# Designing a minibinder against bacterial 2-hydroxychromene-2-carboxylate isomerase

Target sequence: MATLELFYDFVSPYSYFASTRVEALAARTGATLRFRPFLLGGVLKATDNKAPADTPAKYAHLKVDTARWAKRLGVPFRFPTVHPFSTVLAMRCALAAEVRGQLVPFTHAAFRAAWAEDRDLTKPEVLAGIASSVGLDGPALVAAAPDFKAALVANTEEAVRRGSFGAPSLFVGDELFVGNDRLDFVEEALRGA

Starting binder: MRELTKVERAAYRYFMIMIILDPDEEAIEEFMEEEGLTEEEKKEFREIVEKYGKNFEEFLASL

The predicted pose of the binder on its target:
């Protein structure tokens, strides 16, 4: 039995794309799927801050490339008016939603809010609304988010220890794949497991 | 595109990475030390961050 883990951050458009694909992938391969919130800023800092978007040209191409992926995948997509944006609160809210049994619905709603609806995930009221839309007490979830600081740090440090250098990071057991464009290899690994 | 100064490169990395982390003043100071900025360069860096805040697109347009 194989486990597929998706480490993700809401600031990452490629994490959004992967999040729309991994459930079907897990279903057709019989894998157990785990969504793992982590903090991309922490991963990038741990890898000496020389991340792929370190030049204006690479960043400009990111907008073109993400539009191509969104069209291919047929997913709603609108590049945010403000990017990058802080995700500390949003990712802690995801962990709070996990304890309440709603991690996956919250994750999908938050990704859509940021990448399809241009909503500001830095605002507590926006996150409360997202939580409410998936059946949680929105204000209570946001109020609980600070309690998940250590858990978010731990997930981020775990991903780095396992070799992560970006988002999304997918693991098939101990085998790491980085990037939405690697899911064909992820499927091959799952089928060979 | 013109060559970026040391301070401008640090500001670019700040907006691309540190913004995600919602840094406090201690974290910003530590970042400037890690980037190797002199005290004069730290002053220039802080002016850039204050001027553009979280408006990365405006910062890019200024380069």
């Amino acid at each position: 039995m194989a486990t597929l883990e998706l480490f993700y951050d809401f600031v990452s458009p490629y994490s959004y794309f992967a999040s729309t694909r991994v459930e079907a992938l897990a279903a057709r391969t019989g894998a157990t799927l785990r969504f793992r919130p982590f903090l991309l800023g922490g991963v990038l800092k741990a890898t000496d801050n020389k991340a792929p978007a370190d030049t204006p040209a690479k960043y400009a191409h990111l907008k073109v490339d993400t539009a191509r992926w969104a069209k291919r995948l047929g997913v709603p997509f609108r590049f945010p008016t403000v990017h990058p944006f802080s995700t500390v609160l949003a990712m802690r809210c995801a962990l709070a939603a996990e304890v309440r049994g709603q991690l996956v619905p919250f994750t999908h709603a938050a990704f859509r809010a940021a990448w399809a609806e241009d909503r500001d995930l830095t605002k507590p009221e926006v996150l409360a609304g997202i939580a409410s839309s998936v059946g949680l007490d929105g204000p209570a979830l946001v109020a609980a988010a600070p309690d998940f600081k250590a858990a978010l740090v731990a997930n981020t440090e775990e991903a780095v220890r396992r070799g992560s250098f970006g988002a999304p990071s997918l693991f098939v057991g101990d085998e790491l794949f980085v990037g939405n464009d690697r899911l064909d290899f992820v499927e091959e690994a799952l089928r060979g497991a | 595109m013109r060559e970026l100064t040391k301070v401008e490169r640090a500001a670019y990395r700040y907006f691309m990475i540190m913004i995600i982390l919602d840094p406090d003043e201690e974290a910003i100071e530590e970042f400037m030390e890690e980037e190797g900025l002199t005290e004069e360069e730290k002053k220039e860096f802080r002016e850039i961050v204050e001027k553009y805040g979280k408006n990365f697109e405006e910062f890019l347009a200024s380069l």

All structures and binding changes here are computed predictions, not laboratory observations.

## Step 1: F56Y/E57K/L60D

Problem: Binder F56 rests against target Y59 and P84, binder E57 forms a salt bridge with target K63, and binder L60 contacts target P56 and Y59. Is F56Y/E57K/L60D predicted to bind better or worse than the parent sequence?

Solution: Far worse, and the complex cannot be placed reliably. Lysine would face a like charge and aspartate a hydrophobic patch, though either explanation is an inference.

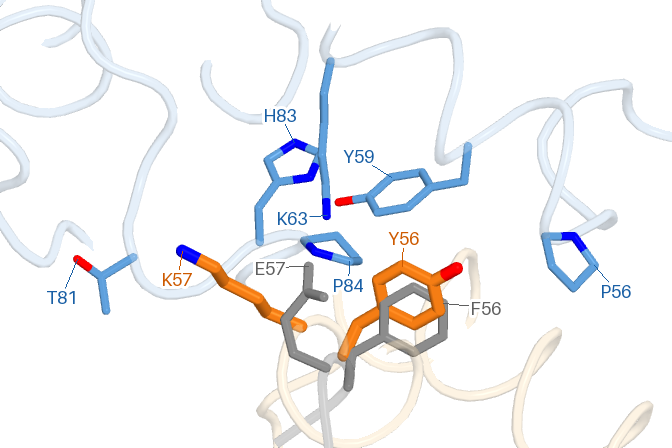
F56Y and E57K near target Y59, K63 and P84, with old side chains gray, new ones orange and target residues blue. Each close-up shows one of several predicted models, with close polar atoms joined by dashes; the text follows the consensus of the predictions, so the two can differ.

## Step 2: I17V

Problem: I17, in the binder's first helix, leans on target L44. Does I17V show enhanced predicted affinity?

Solution: No, it is comparable, so isoleucine stays. Valine still reaches target L44, suggesting that the extra carbon contributes little.

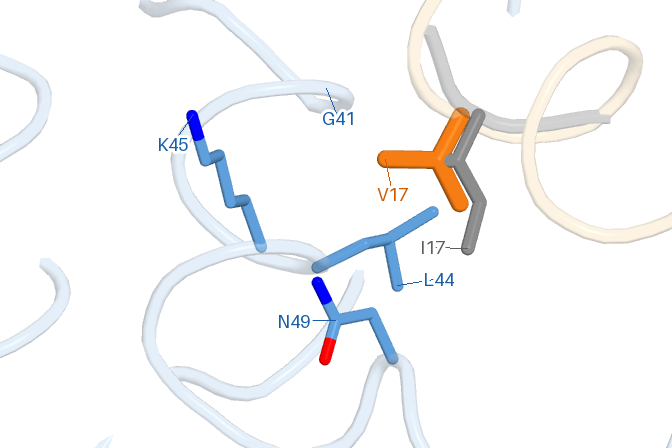
I17V beside target L44 and K45.

## Step 3: E30V

Problem: E30, in the binder's second helix, has no lasting contact with the target. Should E30V go into affinity maturation?

Solution: It is optional, since predicted binding seems unaffected. Valine does not engage the target either, and the parent sequence stands.

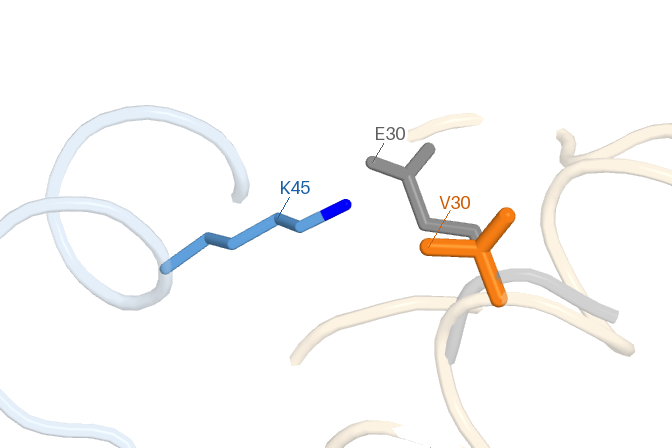
E30V shown with target K45.

## Step 4: I20Q

Problem: Binder I20 sits against target V11 and G41, while its backbone hydrogen-bonds to target S86 and T87. Would I20Q bind better or worse in the model?

Solution: Better, and it becomes the parent sequence. Glutamine keeps those contacts and adds a hydrogen bond to the target G41 backbone. Its amide probably satisfies a polar group that isoleucine could only cover.

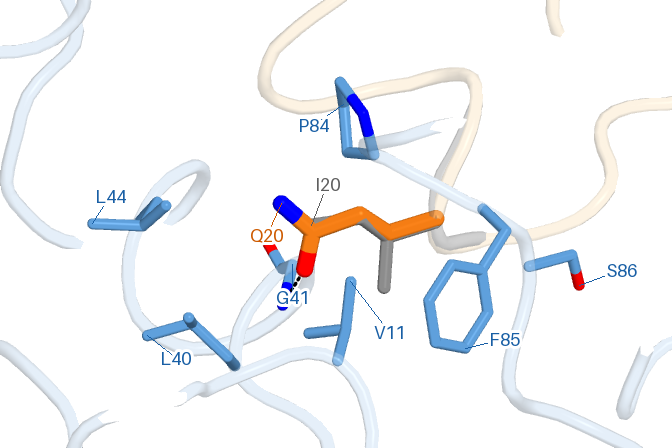
I20Q among target V11, G41 and S86.

## Step 5: M1S/I19P/L21I

Problem: Binder M1 now makes no consistent contact, I19 lies against target F85, and L21 meets target L39 and G41. Does M1S/I19P/L21I enhance computed affinity?

Solution: No, it is greatly diminished, and the variant is dropped. Binder I21 keeps its neighbors and adds target K45, but P19 only grazes target S86. Binder Q20 loses its backbone bonds to target S86 and T87, plausibly because proline distorts the helix.

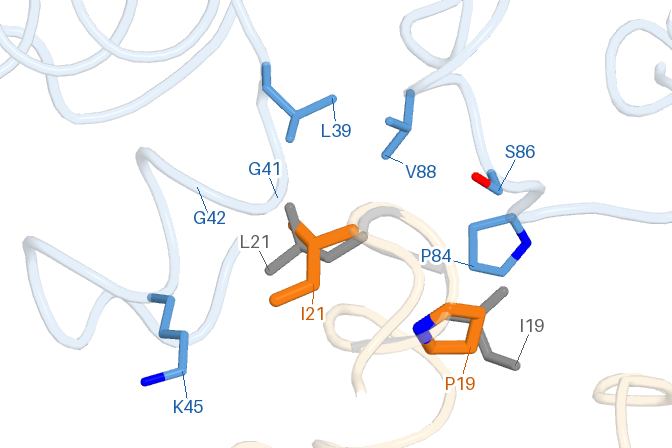
L21I and I19P near target L39, G41, K45 and S86.

## Step 6: M18D/I19Y/E34Q

Problem: Binder M18 contacts target K45, which binder E34 also brushes, and binder I19 rests on target F85. Does M18D/I19Y/E34Q belong in affinity maturation?

Solution: No, it seems to undermine predicted binding. Binder D18 gains a salt bridge with target K45, but Y19 merely skims the target's P84–S86 loop and Q34 disengages. Binder Q20 also stops nestling against target G41. The new charge pair apparently cannot offset the looser fit.

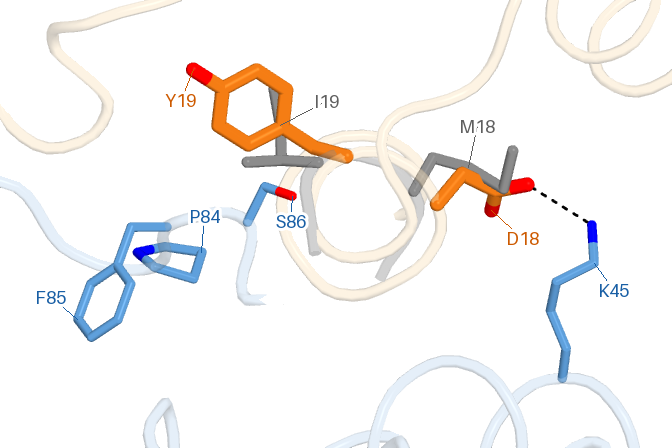
I19Y and M18D with target K45, P84, F85 and S86.

## Step 7: K6E/I19F

Problem: Binder K6 does not engage the target, while I19 contacts target F85. Before ordering K6E/I19F, should I expect better or worse binding?

Solution: Worse; predicted binding drops, so the parent sequence stays. Binder E6 remains unengaged, and F19 only brushes target P84 and S86. Binder Q20 loses hydrogen bonds to target G41 and T87, so the ring may be unsettling its neighbor.

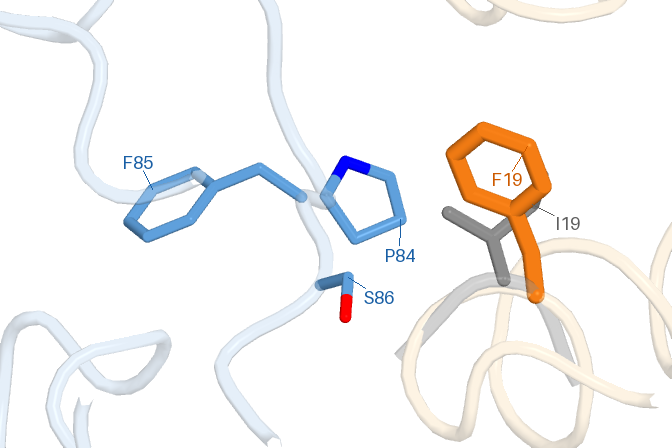
I19F beside target P84, F85 and S86.

## Step 8: Q20S/E57L

Problem: Binder Q20 hydrogen-bonds to target G41, S86 and T87, and binder E57 pairs with target K63. Is affinity predicted to be enhanced by Q20S/E57L?

Solution: No, it is diminished, and neither substitution is kept. Serine retains target V11 and T87 but loses G41 and S86, probably because it is too short. Leucine trades the salt bridge for nonpolar contact with target Y59, K63 and F79. Either change could be responsible.

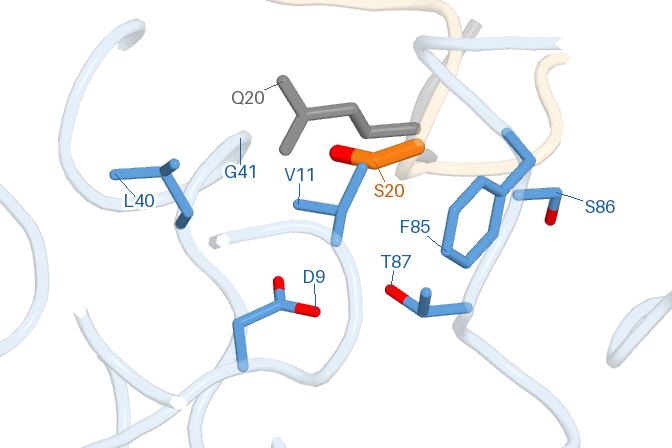
Q20S near target V11, G41, S86 and T87.

## Step 9: Y12T/Q20Y/F56P

Problem: Binder Y12 lies along target T55 and P56, bonding to the T55 backbone. Binder Q20 sits at target V11 and G41, and binder F56 at target Y59 and P84. Should Y12T/Q20Y/F56P advance?

Solution: No, predicted binding suffers badly, and no trustworthy arrangement of the complex emerges. Tyrosine may crowd the glutamine's site, and proline may disrupt the binder's fourth helix.

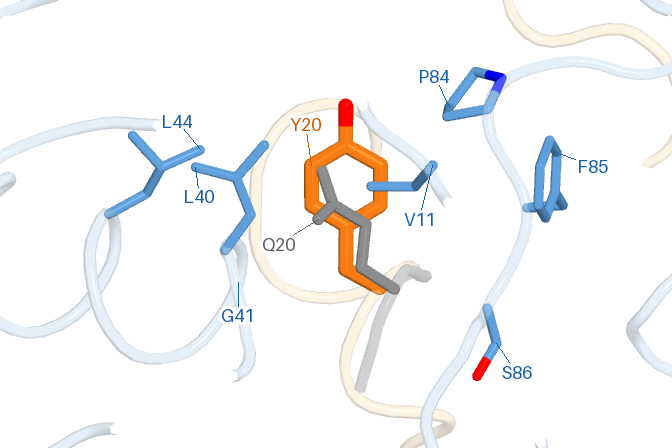
Q20Y with target V11, G41 and S86.

## Step 10: R13T/F15Y/E57Q

Problem: Binder R13 grazes target N49, F15 grazes target P84, and E57 forms the salt bridge with target K63. Does the model have R13T/F15Y/E57Q binding better or worse?

Solution: Better, and all three substitutions carry forward. Binder T13 has no persistent partner, Y15 still grazes target P84, and Q57 lightly touches target Y59, K63 and the F79–H83 loop. These contacts do not explain the gain, though removing arginine near target K50 may ease repulsion.

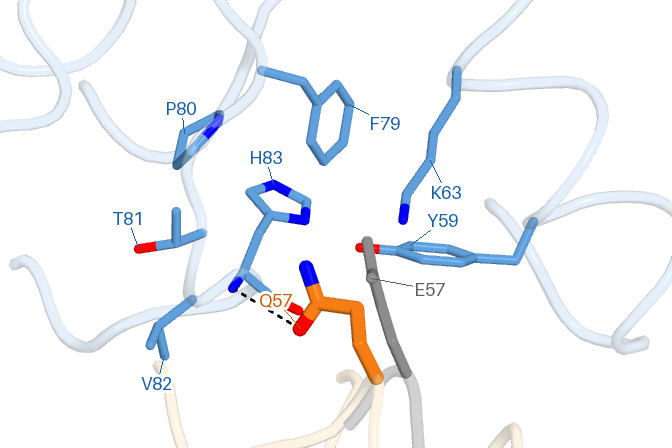
E57Q beside target Y59, K63 and the F79–H83 loop.

## Step 11: Y12A/Y52H

Problem: Binder Y12 spans target A53 through P56 and bonds to the T55 backbone, while binder Y52, in the third helix, is unengaged. Does Y12A/Y52H show enhanced predicted affinity?

Solution: Yes, and it becomes the parent sequence. Binder A12 only brushes target A51, and H52 remains unengaged. However, binder R9 now bonds to the target A51 backbone and contacts A53, while binder T13 meets target K50. Removing the bulky ring at position 12 may let this loop approach the helix.

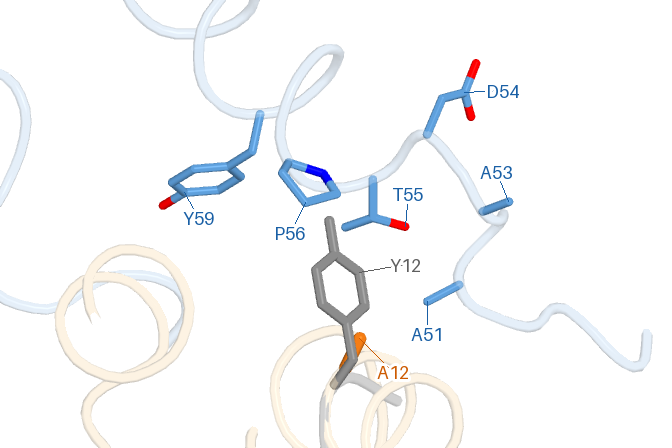
Y12A near target A51, A53, T55 and P56.

## Step 12: I17M/D22E/L60Y

Problem: Binder I17 contacts target L44 and N49, D22 skims target S86 and V88, and L60 rests on target P56 and Y59. Should I17M/D22E/L60Y enter affinity maturation?

Solution: No, it seems to undermine predicted binding severely. Binder E22 and Y60 gain hydrogen bonds to target S86 and P56, respectively, and M17 trades target N49 for G41 and K45. Meanwhile, binder R9 and T13 lose their bonds to target A51, which likely outweighs the gains.

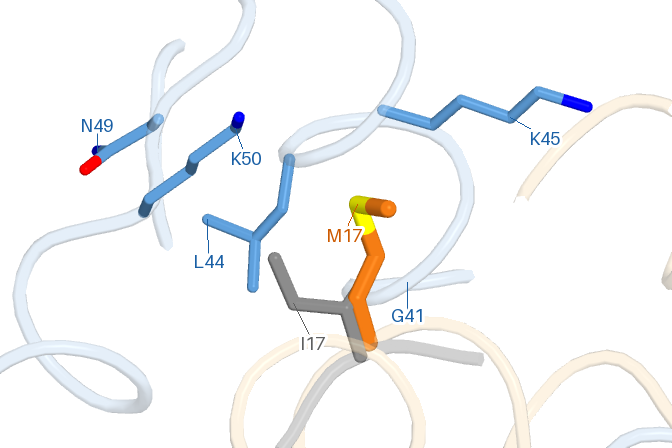
I17M among target G41, L44, K45 and N49.

## Step 13: L4F/R9N/L63D

Problem: Binder L4 brushes target A53 and P56, R9 holds target A51–A53, and the binder's terminal L63 grazes target P56. Would L4F/R9N/L63D be expected to bind better or worse?

Solution: Worse, so it is set aside. Binder F4 settles against target P56, but N9 and D63 make no lasting contact. Asparagine is probably too short to reach the loop that arginine holds.

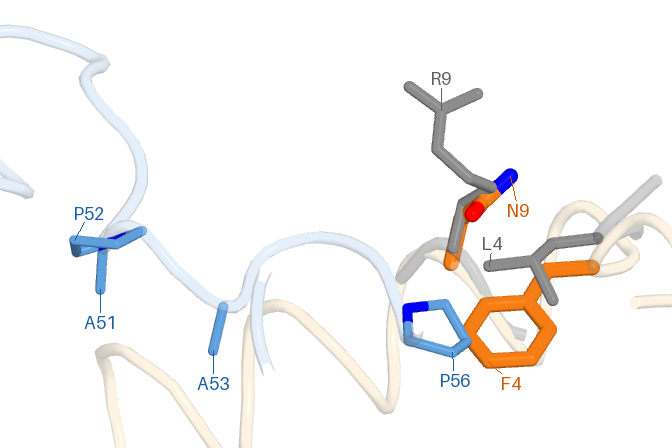
R9N and L4F near target A51, P52, A53 and P56.

## Step 14: I19V

Problem: Binder I19 lies against target F85. Does I19V enhance computed affinity?

Solution: No, it is comparable, and isoleucine remains. Valine touches target P84–S86 only lightly, so close contact with F85 appears dispensable. The earlier losses with proline or rings here may instead reflect disturbance of binder Q20, or the accompanying substitutions.

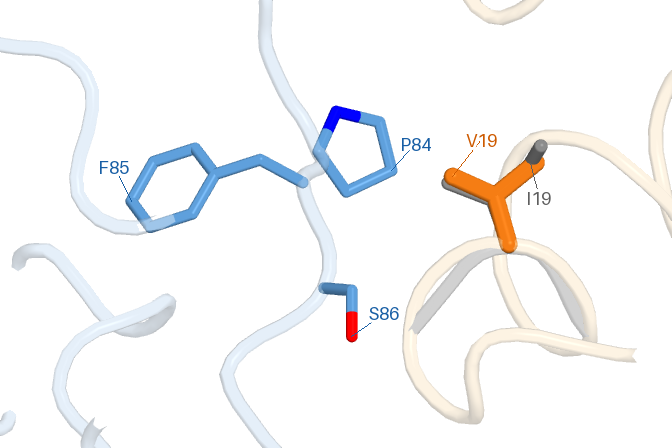
I19V beside target P84, F85 and S86.

## Step 15: M1Y/L4Q/I17Y

Problem: Binder M1 contacts target P56, L4 skims target A53 and P56, and I17 meets target L44 and N49. Is M1Y/L4Q/I17Y worth taking into maturation?

Solution: No, it seems to weaken predicted binding. Binder Y1 keeps target P56, Q4 bonds to the target A53 backbone, and Y17 extends its reach to target K50 and A51. The contacts offer no clear reason for the decline.

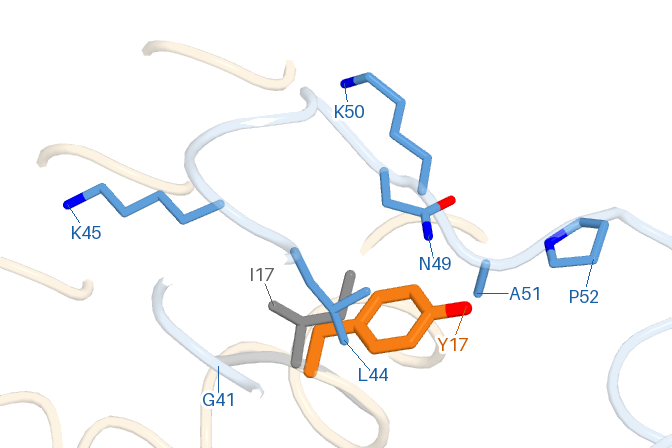
I17Y with target L44, N49, K50 and A51.

## Step 16: T13R/Q57V

Problem: Binder T13 contacts target K50 and bonds to the A51 backbone. Binder Q57 now rests on target Y59 and hydrogen-bonds to K63 and the P80 and T81 backbones. Is T13R/Q57V predicted to bind better or worse?

Solution: Far worse, and it is not kept. Binder R13 contacts target P52 instead, and binder R9 loses target A51–A53. Valine, lacking an amide, only brushes target Y59 and H83. Both sites probably contribute.

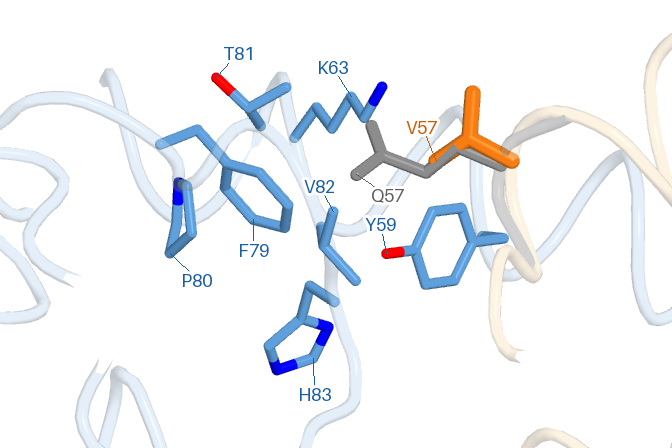
Q57V near target Y59, K63, P80, T81 and H83.

## Step 17: T13R/I17M

Problem: Binder T13 holds target K50 and A51, while I17 contacts target L44 and N49. Does T13R/I17M show enhanced predicted affinity?

Solution: No, it is sharply diminished, and the parent sequence stands. Binder M17 swaps target N49 for K45, R13 finds no stable partner, and R9 again loses target A51–A53. Arginine at position 13 may push this lysine-bearing loop away, although methionine also accompanied that loss of R9 contacts in step 12.

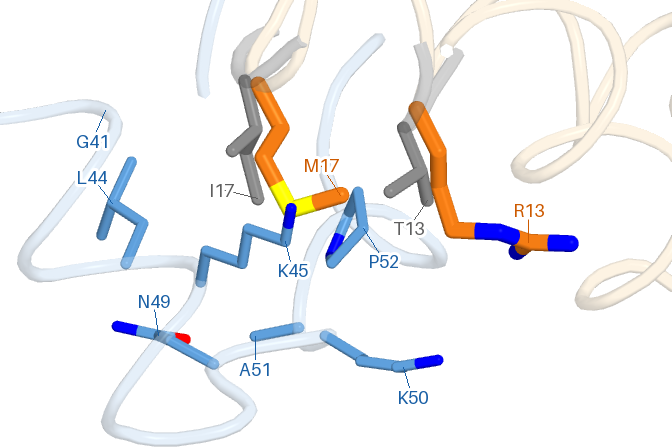
I17M and T13R near target L44, K45, N49, K50 and A51.

## What this target wants from a binder

The best design comes from step 11, carries Y12A/R13T/F15Y/Q20-for-I20/Y52H/E57Q, and is predicted to bind far better than the start, with a confidently modelled interface.

Final binder: MRELTKVERAAATYYMIMIQLDPDEEAIEEFMEEEGLTEEEKKEFREIVEKHGKNFQEFLASL

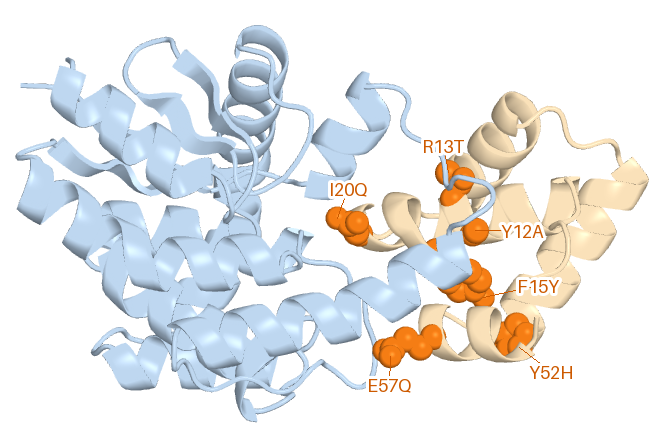
The final complex, with the target pale blue, the binder pale orange and side chains that differ from the start as orange spheres.

The predictions favor polar side chains that reach the backbone of the target's loops and helix ends. Glutamine at binder position 20, bonding to target G41, is the only gain isolated to one substitution. Binder Q57 bonds to target K63, P80 and T81. Binder R9 and T13, alongside a small residue at 12, hold target K50–A53, and binder E35 pairs with target K50.

Around these bonds, the predictions favor hydrophobic support: isoleucine or valine at binder positions 17 and 19, L21 near target G41, and F56 and L60 against target Y59.

They disfavor variants with proline in the contacting helices, rings at 17, 19 or 20, methionine at 17, arginine at 13, shorter residues at 9 or 20, or lysine or aliphatic residues at 57. These warnings all come from combined substitutions, so individual blame remains uncertain.